# Reading a binder interface on RNF180

The target is E3 ubiquitin-protein ligase RNF180 from Daphnia.

Target sequence: MSEFYVRCRKCRSKLIAPDEKDCITTCHGSGSSPRVGDEQCFIEKSILYLKDEQLPKWLETLVQNSSWTKGKIVCPSCDARLGTFDFLSGQKCQCQHYVLPSVRLTSSKVDMLNS

Starting design, a 94-residue minibinder: SIRAVVEQYAALLPYFSPEQLEEGRRSAEEAVRNYPPPDLSEEEVEYVLEDRGRTIVAFIEQGKLESAAGLALPLLLLPSKDNKEFMAEAARRN

Predicted starting complex, target first:
């Protein structure tokens, strides 16, 4: 059933609830709508970016346990690698106008459900 | 601005003991040693601090002071004039 918005692909653990789906963002983060010439920024969908200030509790705890530096994101139930976080780098989107969000899930490691 | 971000960051100082500040610094240094960041120019450091500062302010506005403090501590490892001023002020208050 599509009760949860995002699940671990390996073990189906519930990662992001429907009422948490607004934590999902683009490579521009909380920035405005794409500017003229930004089309390349949104072609590739291999990364699911999350807003730092709206993380699900399990993920906020994982990041807090690393002292908000950098590390890997593993599934809380099965330890499968789901993504990375990096608060120390200042990587910009290819358009040069936005810092890439620090918390990232690999799209192929999760299942997203439309409800 | 960077100055406004430093002032908001200074509001977090009462929530840290000197021991917590030192432990946070050591944890961040250990993490960076295991996952060294790419070299950052001074402009890149300022850009990161400004971006992270906005997130820290968002946490403060949400009442998530532990998260604001947690995010703020590793930023002290980045070389910047504002970080040096912040650490000097923290030492004077403690």
């Amino acid at each position: 059933m599509s009760e949860f918005y995002v699940r671990c692909r390996k073990c189906r653990s519930k990662l992001i609830a429907p009422d948490e789906k607004d934590c999902i963002t683009t490579c521009h983060g909380s920035g405005s709508s794409p500017r003229v010439g930004d089309e390349q920024c949104f072609i590739e969908k291999s990364i699911l970016y999350l807003k730092d200030e709206q993380l699900p509790k399990w993920l906020e705890t994982l990041v807090q346990n690393s002292s908000w530096t950098k590390g890997k994101i593993v599934c809380p139930s099965c330890d499968a690698r789901l993504g990375t976080f990096d608060f120390l780098s200042g990587q910009k989107c290819q358009c040069q106008h936005y810092v890439l969000p620090s918390v990232r899930l690999t799209s192929s490691k999760v299942d997203m459900l439309n409800s | 601005s960077i100055r406004a971000v430093v002032e908001q960051y200074a509001a977090l100082l009462p929530y840290f003991s000197p021991e917590q500040l030192e432990e946070g610094r050591r944890s961040a240094e250990e993490a960076v040693r295991n996952y060294p960041p790419p070299d950052l120019s001074e402009e890149e450091v300022e850009y990161v601090l400004e971006d992270r500062g906005r997130t820290i302010v968002a946490f403060i506005e949400q009442g998530k002071l532990e998260s604001a403090a947690g995010l703020a501590l590793p930023l002290l490892l980045l070389p910047s004039k504002d970080n040096k001023e912040f650490m000097a002020e923290a030492a004077r208050r403690n």

Every structure and every binding outcome below is a computer estimate drawn from predicted interfaces; nothing here has been measured in a laboratory.

## Y47R/V48Y

Tyr47 and Val48 are neighbours on the binder's helix 3. What happens to the starting design when Tyr47 becomes arginine and Val48 becomes tyrosine?

Prediction: predicted binding is weaker, so the starting design remains the working design. Before the change, binder Tyr47 lies against target Lys92 and Val99 and hydrogen-bonds to the backbone of Val99, while Val48 rests on Gly90. The variant has no reliable modelled placement, so its new contacts cannot be read. A likely factor is charge: Arg47 would bring a positive group towards the positive Lys92.

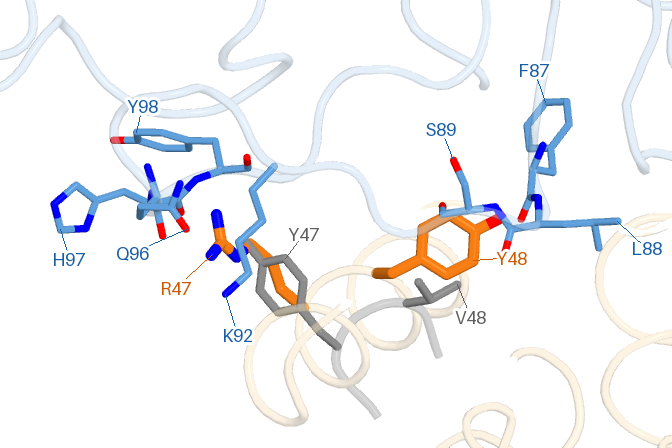
Y47R/V48Y laid onto the earlier design's pose, with the old side chains gray, the new ones orange and target residues, including Gly90's neighbours Ser89 and Lys92, blue. Dashes in these pictures mark polar contacts in a single prediction; the text follows the consensus of the predictions, so the two can differ.

## R52M/K64N

Arg52 sits on helix 3 and Lys64 in the loop after it. How does the working design respond to methionine at 52 and asparagine at 64?

Prediction: predicted binding is much weaker, and the working design is kept. Arg52 starts with side-chain hydrogen bonds to the backbone of target Phe87 and Ser89, another to Ser102, and contact with Phe87. Lys64 forms a salt bridge with target Glu60. Both mutations remove a positive charge, which probably costs these polar links, though the variant's pose is too uncertain to show how each position contributes.

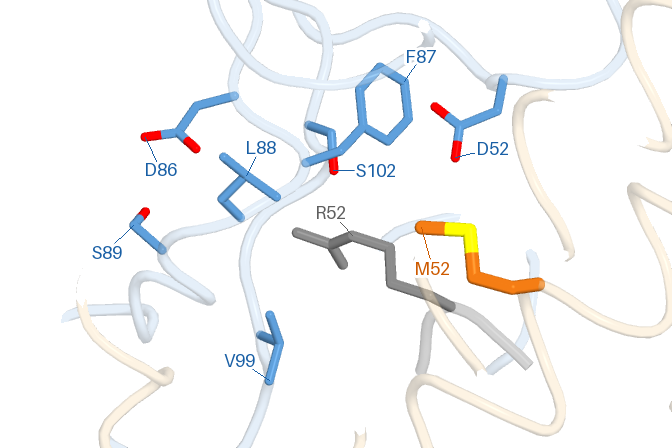
Close-up of R52M with target residues Phe87, Ser89 and Ser102 among those drawn.

## R52E/P74A

Here Arg52 on helix 3 becomes glutamate and Pro74 on helix 4 becomes alanine. Does reversing the charge at 52, alongside a smaller residue at 74, help or hurt?

Prediction: much weaker predicted binding; the variant is set aside. Arg52 has the hydrogen bonds just described, and Pro74 lies against target Trp68 and Thr69. No trustworthy pose replaces them. Glutamate's negative charge is a plausible problem where arginine served, but the two mutations are not separated.

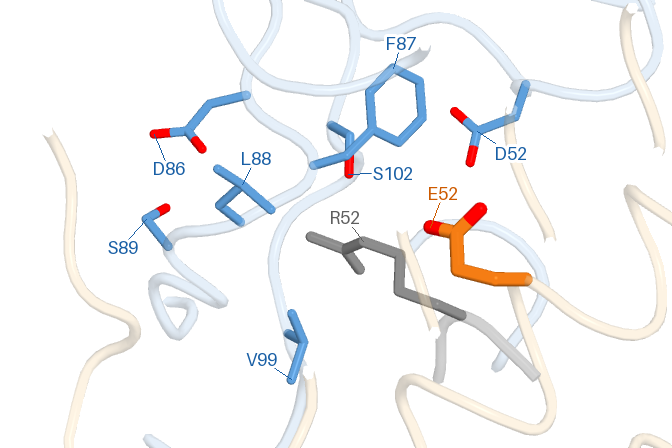
Close-up of R52E with target residues Phe87, Ser89 and Ser102 among those drawn.

## Y47A/F59L

Both positions are on helix 3. What if two aromatic side chains shrink together, Tyr47 to alanine and Phe59 to leucine?

Prediction: predicted binding is about the same, and the working design does not change. Ala47 has no steady target contact, so Tyr47's links to Lys92 and Val99 disappear. Leu59 keeps Trp68 but loses Asp52 and Glu53. The pose shifts, and binder Glu44 gains a salt bridge with target Lys92 while Val48 reaches Val99. These gains may offset the losses.

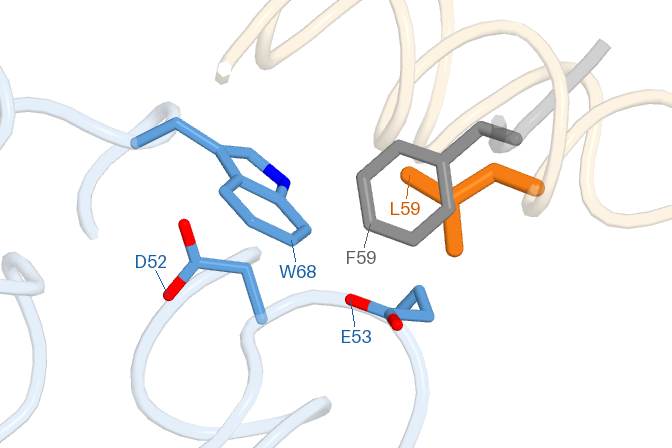
Close-up of F59L with target residues Asp52, Glu53 and Trp68.

## P37E/V48H

Pro37 is in a loop with no steady target contact; Val48 is on helix 3, against target Gly90. What do glutamate at 37 and histidine at 48 do?

Prediction: the variant has much weaker predicted binding and goes no further. Its modelled placement is unreliable, so neither new side chain can be assigned a contact. Both mutations swap a nonpolar residue for a polar one, which may suit this surface poorly, but the result cannot be pinned on either.

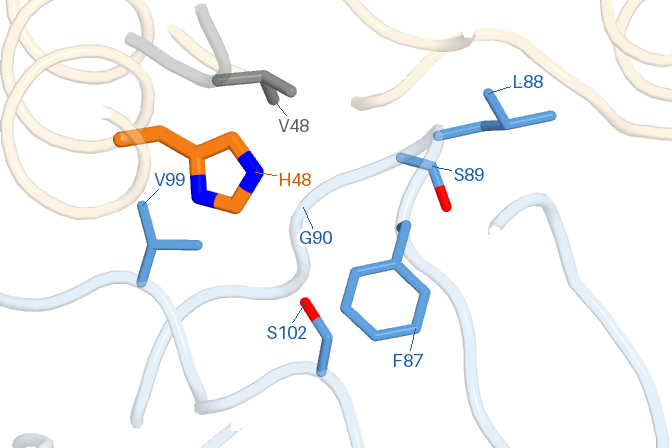
Close-up of V48H with target residues Ser89, Gly90 and Val99 among those drawn.

## R52P/P74K

Arg52 becomes proline in the middle of helix 3, and Pro74 becomes lysine on helix 4. Can the interface accommodate both?

Prediction: no; predicted binding is much weaker, and the working design stands. The original Arg52 bonds to Phe87, Ser89 and Ser102, and the original Pro74 touches Trp68 and Thr69, all on the target. The variant offers no dependable pose for comparison. Proline is known to disrupt helices, so damage to helix 3 is a reasonable inference, with P74K's share unknown.

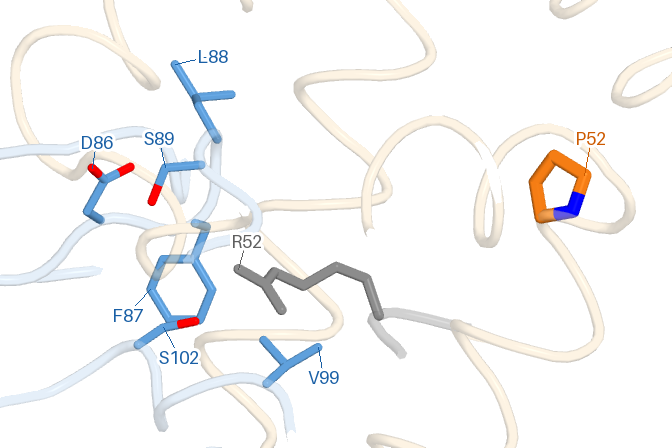
R52P laid onto the earlier design's pose, with target residues Phe87, Ser89 and Ser102 among those drawn.

## A31Q/Q62H/S67W

Three mutations span three helices: Ala31 to glutamine on helix 2, Gln62 to histidine on helix 3, and Ser67 to tryptophan on helix 4. How do they fare together?

Prediction: predicted binding is much weaker, leaving the working design in place. Originally Ala31 rests on target Thr69, Gln62 only grazes Glu53, and Ser67 hydrogen-bonds to Glu60. The new contacts cannot be read with confidence. All three replacements are larger than, or differently shaped from, the originals, and crowding is possible, especially from tryptophan in serine's place.

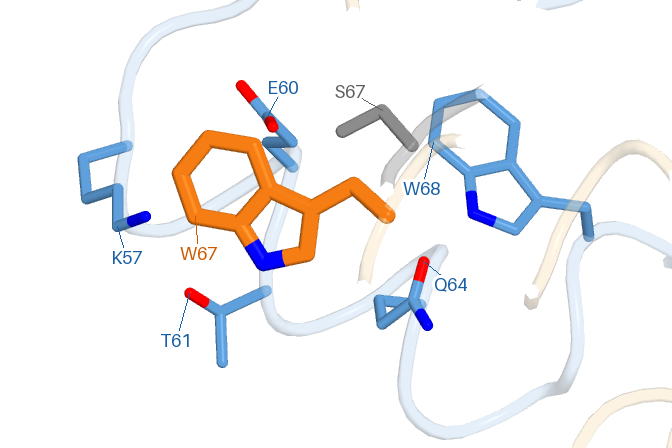
S67W laid onto the earlier design's pose, with target residues Glu60, Gln64 and Trp68 among those drawn.

## S67N/P74A

Both mutations are on helix 4: Ser67 becomes asparagine and Pro74 becomes alanine. What does this pair do?

Prediction: predicted binding is stronger, so this variant becomes the working design. Asn67 keeps the hydrogen bond to target Glu60, adds one to Gln64 and lies against Trp68. Ala74 keeps Trp68 but gives up Thr69, and binder Leu77 now meets target Leu88. Asparagine's longer polar side chain plausibly explains the added contacts at 67, yet the gain belongs to the pair as tested.

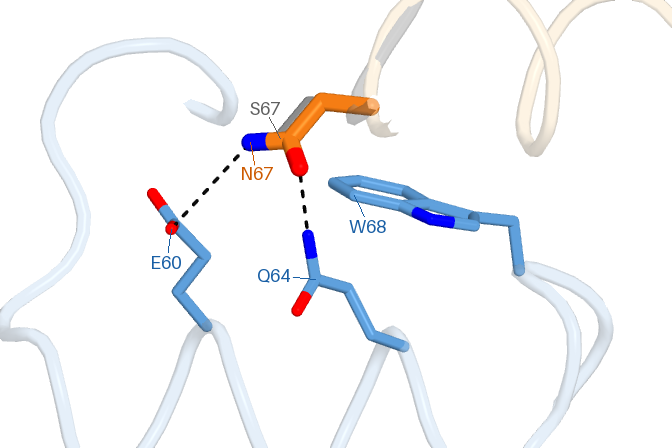
Close-up of S67N with target residues Glu60, Gln64 and Trp68.

## E44V/R52H

On helix 3 of the new working design, Glu44 becomes valine and Arg52 becomes histidine. Is histidine an adequate stand-in for arginine here?

Prediction: predicted binding is about the same, and the mutations are not carried forward. His52 retains a hydrogen bond to the backbone of target Phe87 and contact with that residue, but loses Ser89 and Ser102. Val44 rests on Gly90, where Glu44 had only brushed Lys92, and binder Glu43 gains a salt bridge with Lys92. Histidine can still hydrogen-bond, which may soften the loss of arginine.

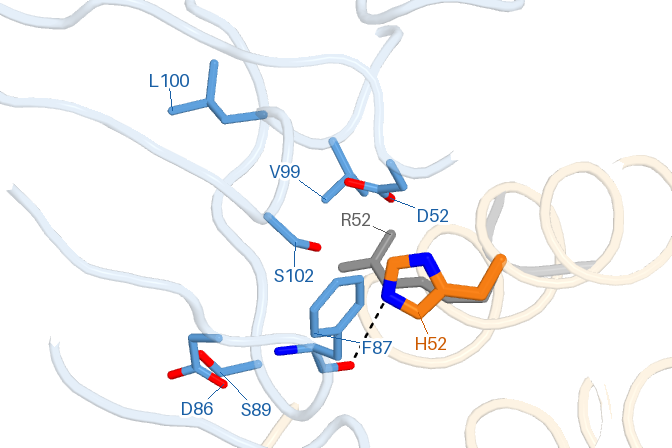
Close-up of R52H, tested with E44V, with target residues Phe87, Ser89 and Ser102 among those drawn.

## A31S/R52H

The same histidine now comes with a different partner: Ala31 on helix 2 becomes serine. Does the outcome change with the company?

Prediction: this time predicted binding is weaker, and the working design stays. Ser31 makes fuller contact with target Thr69 than Ala31 did. His52, however, only touches Phe87 and has none of arginine's hydrogen bonds, and binder Leu77 loses target Leu88. The lost polar links offer a likely reason, though A31S is not tested alone.

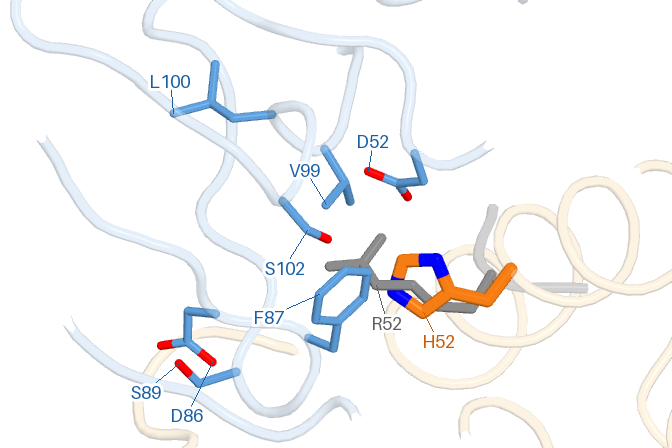
Close-up of R52H, tested with A31S, with target residues Phe87, Ser89 and Ser102 among those drawn.

## R52L/L71V

Arg52 on helix 3 becomes leucine, and Leu71 on helix 4 becomes valine. Can nonpolar contact replace arginine's polar role?

Prediction: predicted binding is much weaker, so the variant is dropped. Arg52 hydrogen-bonds to Phe87, Ser89 and Ser102, and Leu71 sits against Trp68 and Phe87 on the target. The variant's placement is too unsure to show what remains. Leucine cannot supply side-chain hydrogen bonds, a probable handicap, while valine's smaller size may add to it.

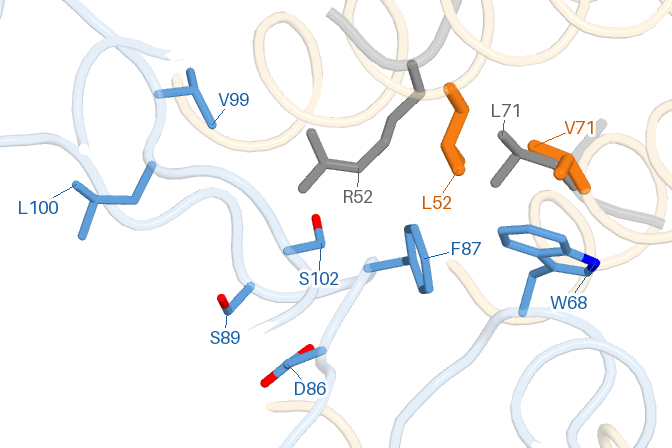
Close-up of R52L/L71V with target residues Trp68, Phe87 and Ser102 among those drawn.

## R52T/A58Y

Threonine at 52 is polar but short; tyrosine at 58 is far bulkier than alanine. Both are on helix 3. What follows?

Prediction: much weaker predicted binding, with the working design retained. Before mutation, Arg52 holds its hydrogen bonds and Ala58 fits against target Glu53. No reliable pose shows the replacements' contacts. Threonine is uncharged and much shorter than arginine, so it probably cannot cover the same partners; A58Y may also contribute.

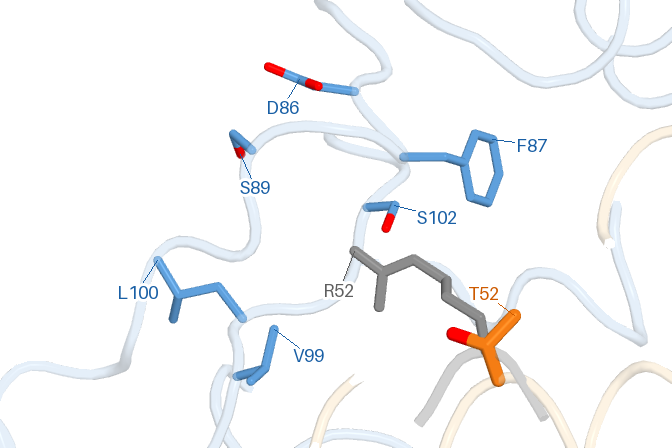
Close-up of R52T with target residues Phe87, Ser89 and Ser102 among those drawn.

## A58I/F59G

Next door on helix 3, Ala58 grows to isoleucine while Phe59 shrinks to glycine. Does the added bulk make up for what is removed?

Prediction: it does not; predicted binding is much weaker, and the working design is unchanged. Ala58 lies against target Glu53, and Phe59 covers Glu53 and Trp68. The variant has no dependable pose. Glycine has no side chain with which to replace phenylalanine's aromatic surface, a likely cost, but A58I is present too.

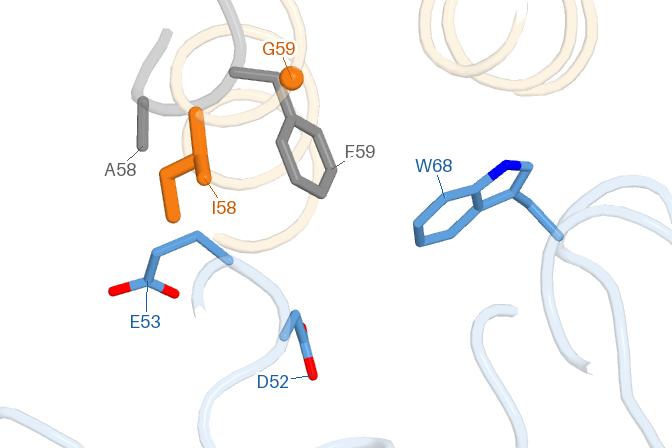
A58I/F59G laid onto the earlier design's pose, with target residues Asp52, Glu53 and Trp68.

## A4E/R26Q/L77Q

Ala4 on helix 1 and Arg26 on helix 2 have no steady target contact, whereas Leu77 on helix 4 touches target Leu88. What if they become glutamate, glutamine and glutamine?

Prediction: predicted binding is stronger, and all three mutations enter the working design. None of the new side chains steadily contacts the target, and Leu77's contact is gone. Elsewhere, binder Pro37 reaches Leu88, and Leu40 and Val48 reach Ser89, while Thr55 loses Asp52. The improvement accompanies these rearranged contacts, but no single mutation can be credited.

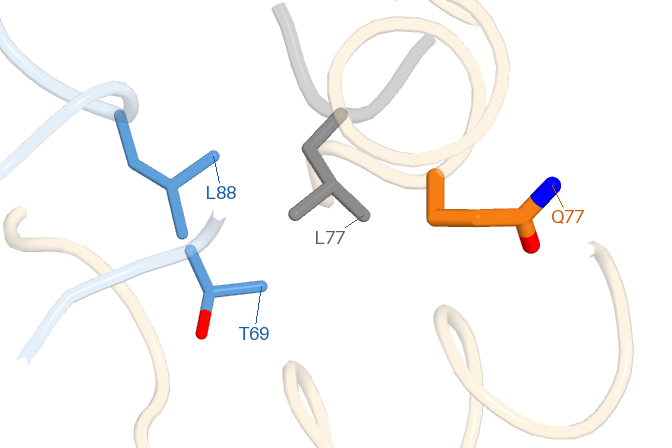
Close-up of L77Q with target residues Thr69 and Leu88.

## Y47A/N67S

Tyr47 on helix 3 becomes alanine again, now while Asn67 on helix 4 returns to serine. How does the working design take it?

Prediction: predicted binding is stronger, and this variant becomes the working design. Ala47 merely grazes target Lys92 and Val99, which Tyr47 had contacted more fully. Ser67 keeps both the hydrogen bond to Glu60 and contact with Trp68. Binder Thr55 regains Asp52, while Pro37 loses Leu88. The contacts show that serine suffices at 67, but not clearly why the pair improves.

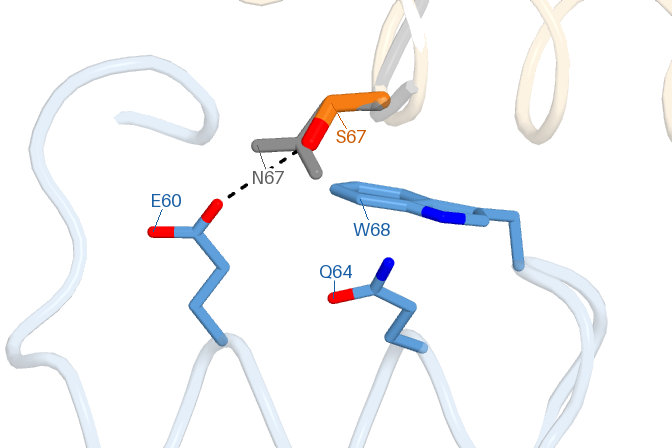
Close-up of N67S with target residues Glu60, Gln64 and Trp68.

## S27A/R33E/D51S

Ser27 and Arg33 are on helix 2, and Asp51 is on helix 3. What happens when they become alanine, glutamate and serine?

Prediction: predicted binding is much weaker; the working design is retained. Asp51's contact with target Val99 gives way to a slight touch on target Ser30. Ala27 loses a faint contact with the target's own Ser67, and position 33 has no steady contact before or after. The backbone hydrogen bond from binder Pro36 to target Lys70 also vanishes. These losses seem small for so large a drop.

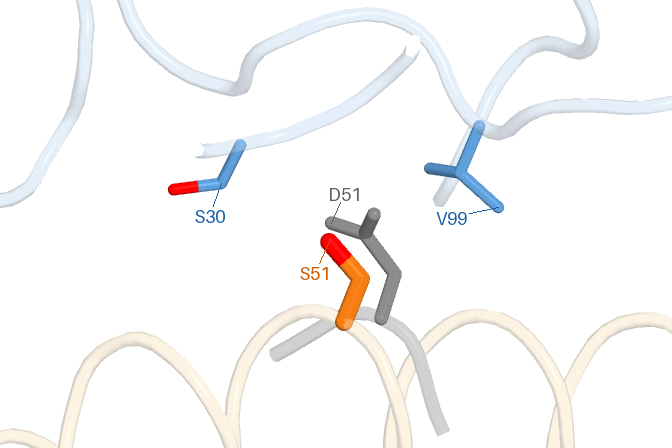
Close-up of D51S with target residues Ser30 and Val99.

## E23R/R93N

Glu23 on helix 2 and Arg93 on helix 5 have no steady contact with the target. Are arginine and asparagine there harmless?

Prediction: predicted binding is much weaker, so neither mutation is kept. The new residues do not contact the target either. The one listed interface change is the loss of Pro36's backbone hydrogen bond to target Lys70. Both mutations alter charge, but the contacts do not explain the size of the effect.

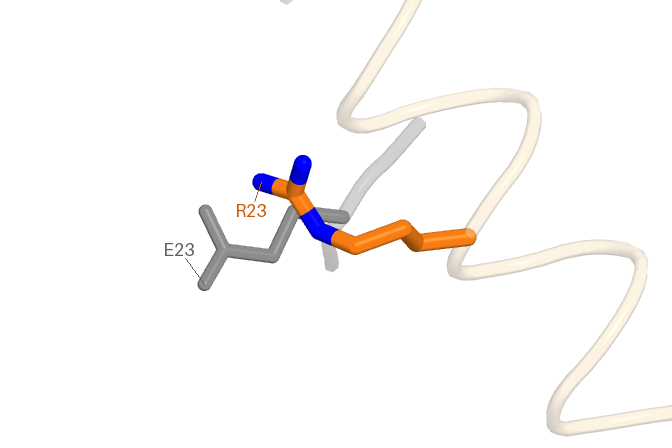
Close-up of E23R, with no target residue near enough to be drawn.

## V32N/Y35E/L71F

Val32 on helix 2 becomes asparagine, Tyr35 in the following loop becomes glutamate, and Leu71 on helix 4 becomes phenylalanine. Will more polarity and a larger aromatic help?

Prediction: predicted binding is much weaker, and the working design holds. Yet Asn32 gains a hydrogen bond to target Lys70, Glu35 adds a backbone hydrogen bond to the same residue while still touching it, and Phe71 keeps Trp68 and Phe87 and adds Asp52. Binder Ser67 gains Gln64 but loses Trp68, and Pro36 loses its bond to Lys70. The contacts leave this result largely unexplained.

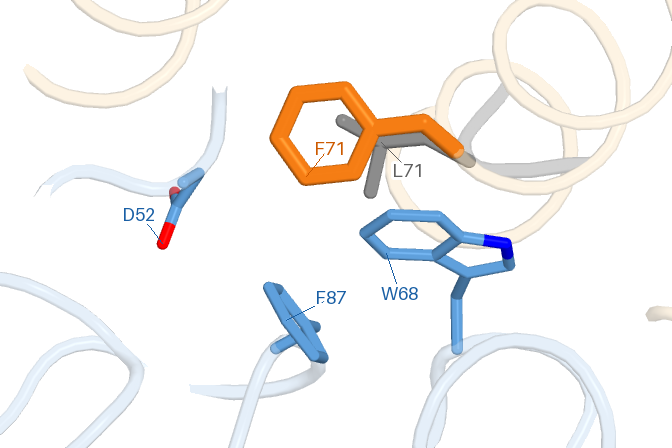
Close-up of L71F with target residues Asp52, Trp68 and Phe87.

## E44A/K84L

Glu44 on helix 3 and Lys84 on helix 5 have no steady target contact in the working design. What do alanine and leucine do there?

Prediction: predicted binding is much weaker, and the working design is left as it was. Neither replacement gains a contact. Binder Ala31 loses target Thr69, and Pro36 again loses its backbone hydrogen bond to Lys70. Each mutation removes a charge, but why this should cost so much is not visible in the contacts.

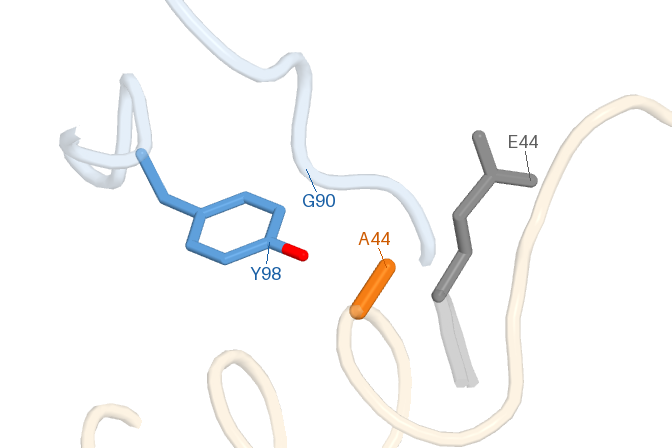
Close-up of E44A with target residues Gly90 and Tyr98.

## The final design

The best design overall is the one reached with Y47A/N67S. Relative to the start it carries A4E, R26Q, Y47A, L77Q and P74A, with serine back at 67, and its predicted binding is much stronger.

Final sequence: SIREVVEQYAALLPYFSPEQLEEGRQSAEEAVRNYPPPDLSEEEVEAVLEDRGRTIVAFIEQGKLESAAGLALALLQLPSKDNKEFMAEAARRN

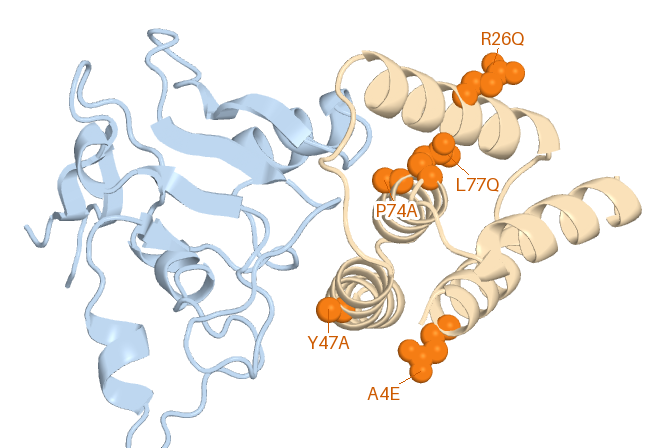
The whole final complex, target pale blue and binder pale orange, with the side chains that differ from the start as orange spheres.

## What this target wants from a binder

The predictions favor a long, positively charged, hydrogen-bonding side chain at 52. In the final model, Arg52 bonds to the backbone of target Asp86, Phe87 and Ser89 and to Ser102. Methionine, glutamate, proline, leucine and threonine all coincide with much weaker predicted binding, each with a partner mutation. Histidine is about level in one pairing and weaker in another.

Around target Trp68, the favored surface is mostly nonpolar: Phe59, Leu71 and Ala74. Leucine at 59 is tolerated in one pairing, while glycine appears only in a much weaker one. Position 67 suits a small polar residue that reaches Glu60, and both serine and asparagine do so. Lys64 complements Glu60's negative charge. Small Ala58 fits beside Glu53, and both bulkier replacements appear in much weaker variants. Tyr47, by contrast, seems dispensable.

What to avoid, with the doubt that combined mutations bring, is losing Arg52's polar links, adding bulk at 58 or 67, or placing polar or larger residues at 48. Nor should positions away from the interface be assumed free: some such changes accompany stronger predicted binding, others much weaker. The backbone bond from Pro36 to Lys70 is worth watching, since it is missing from several of the much weaker variants, though that is an association and not a proven cause.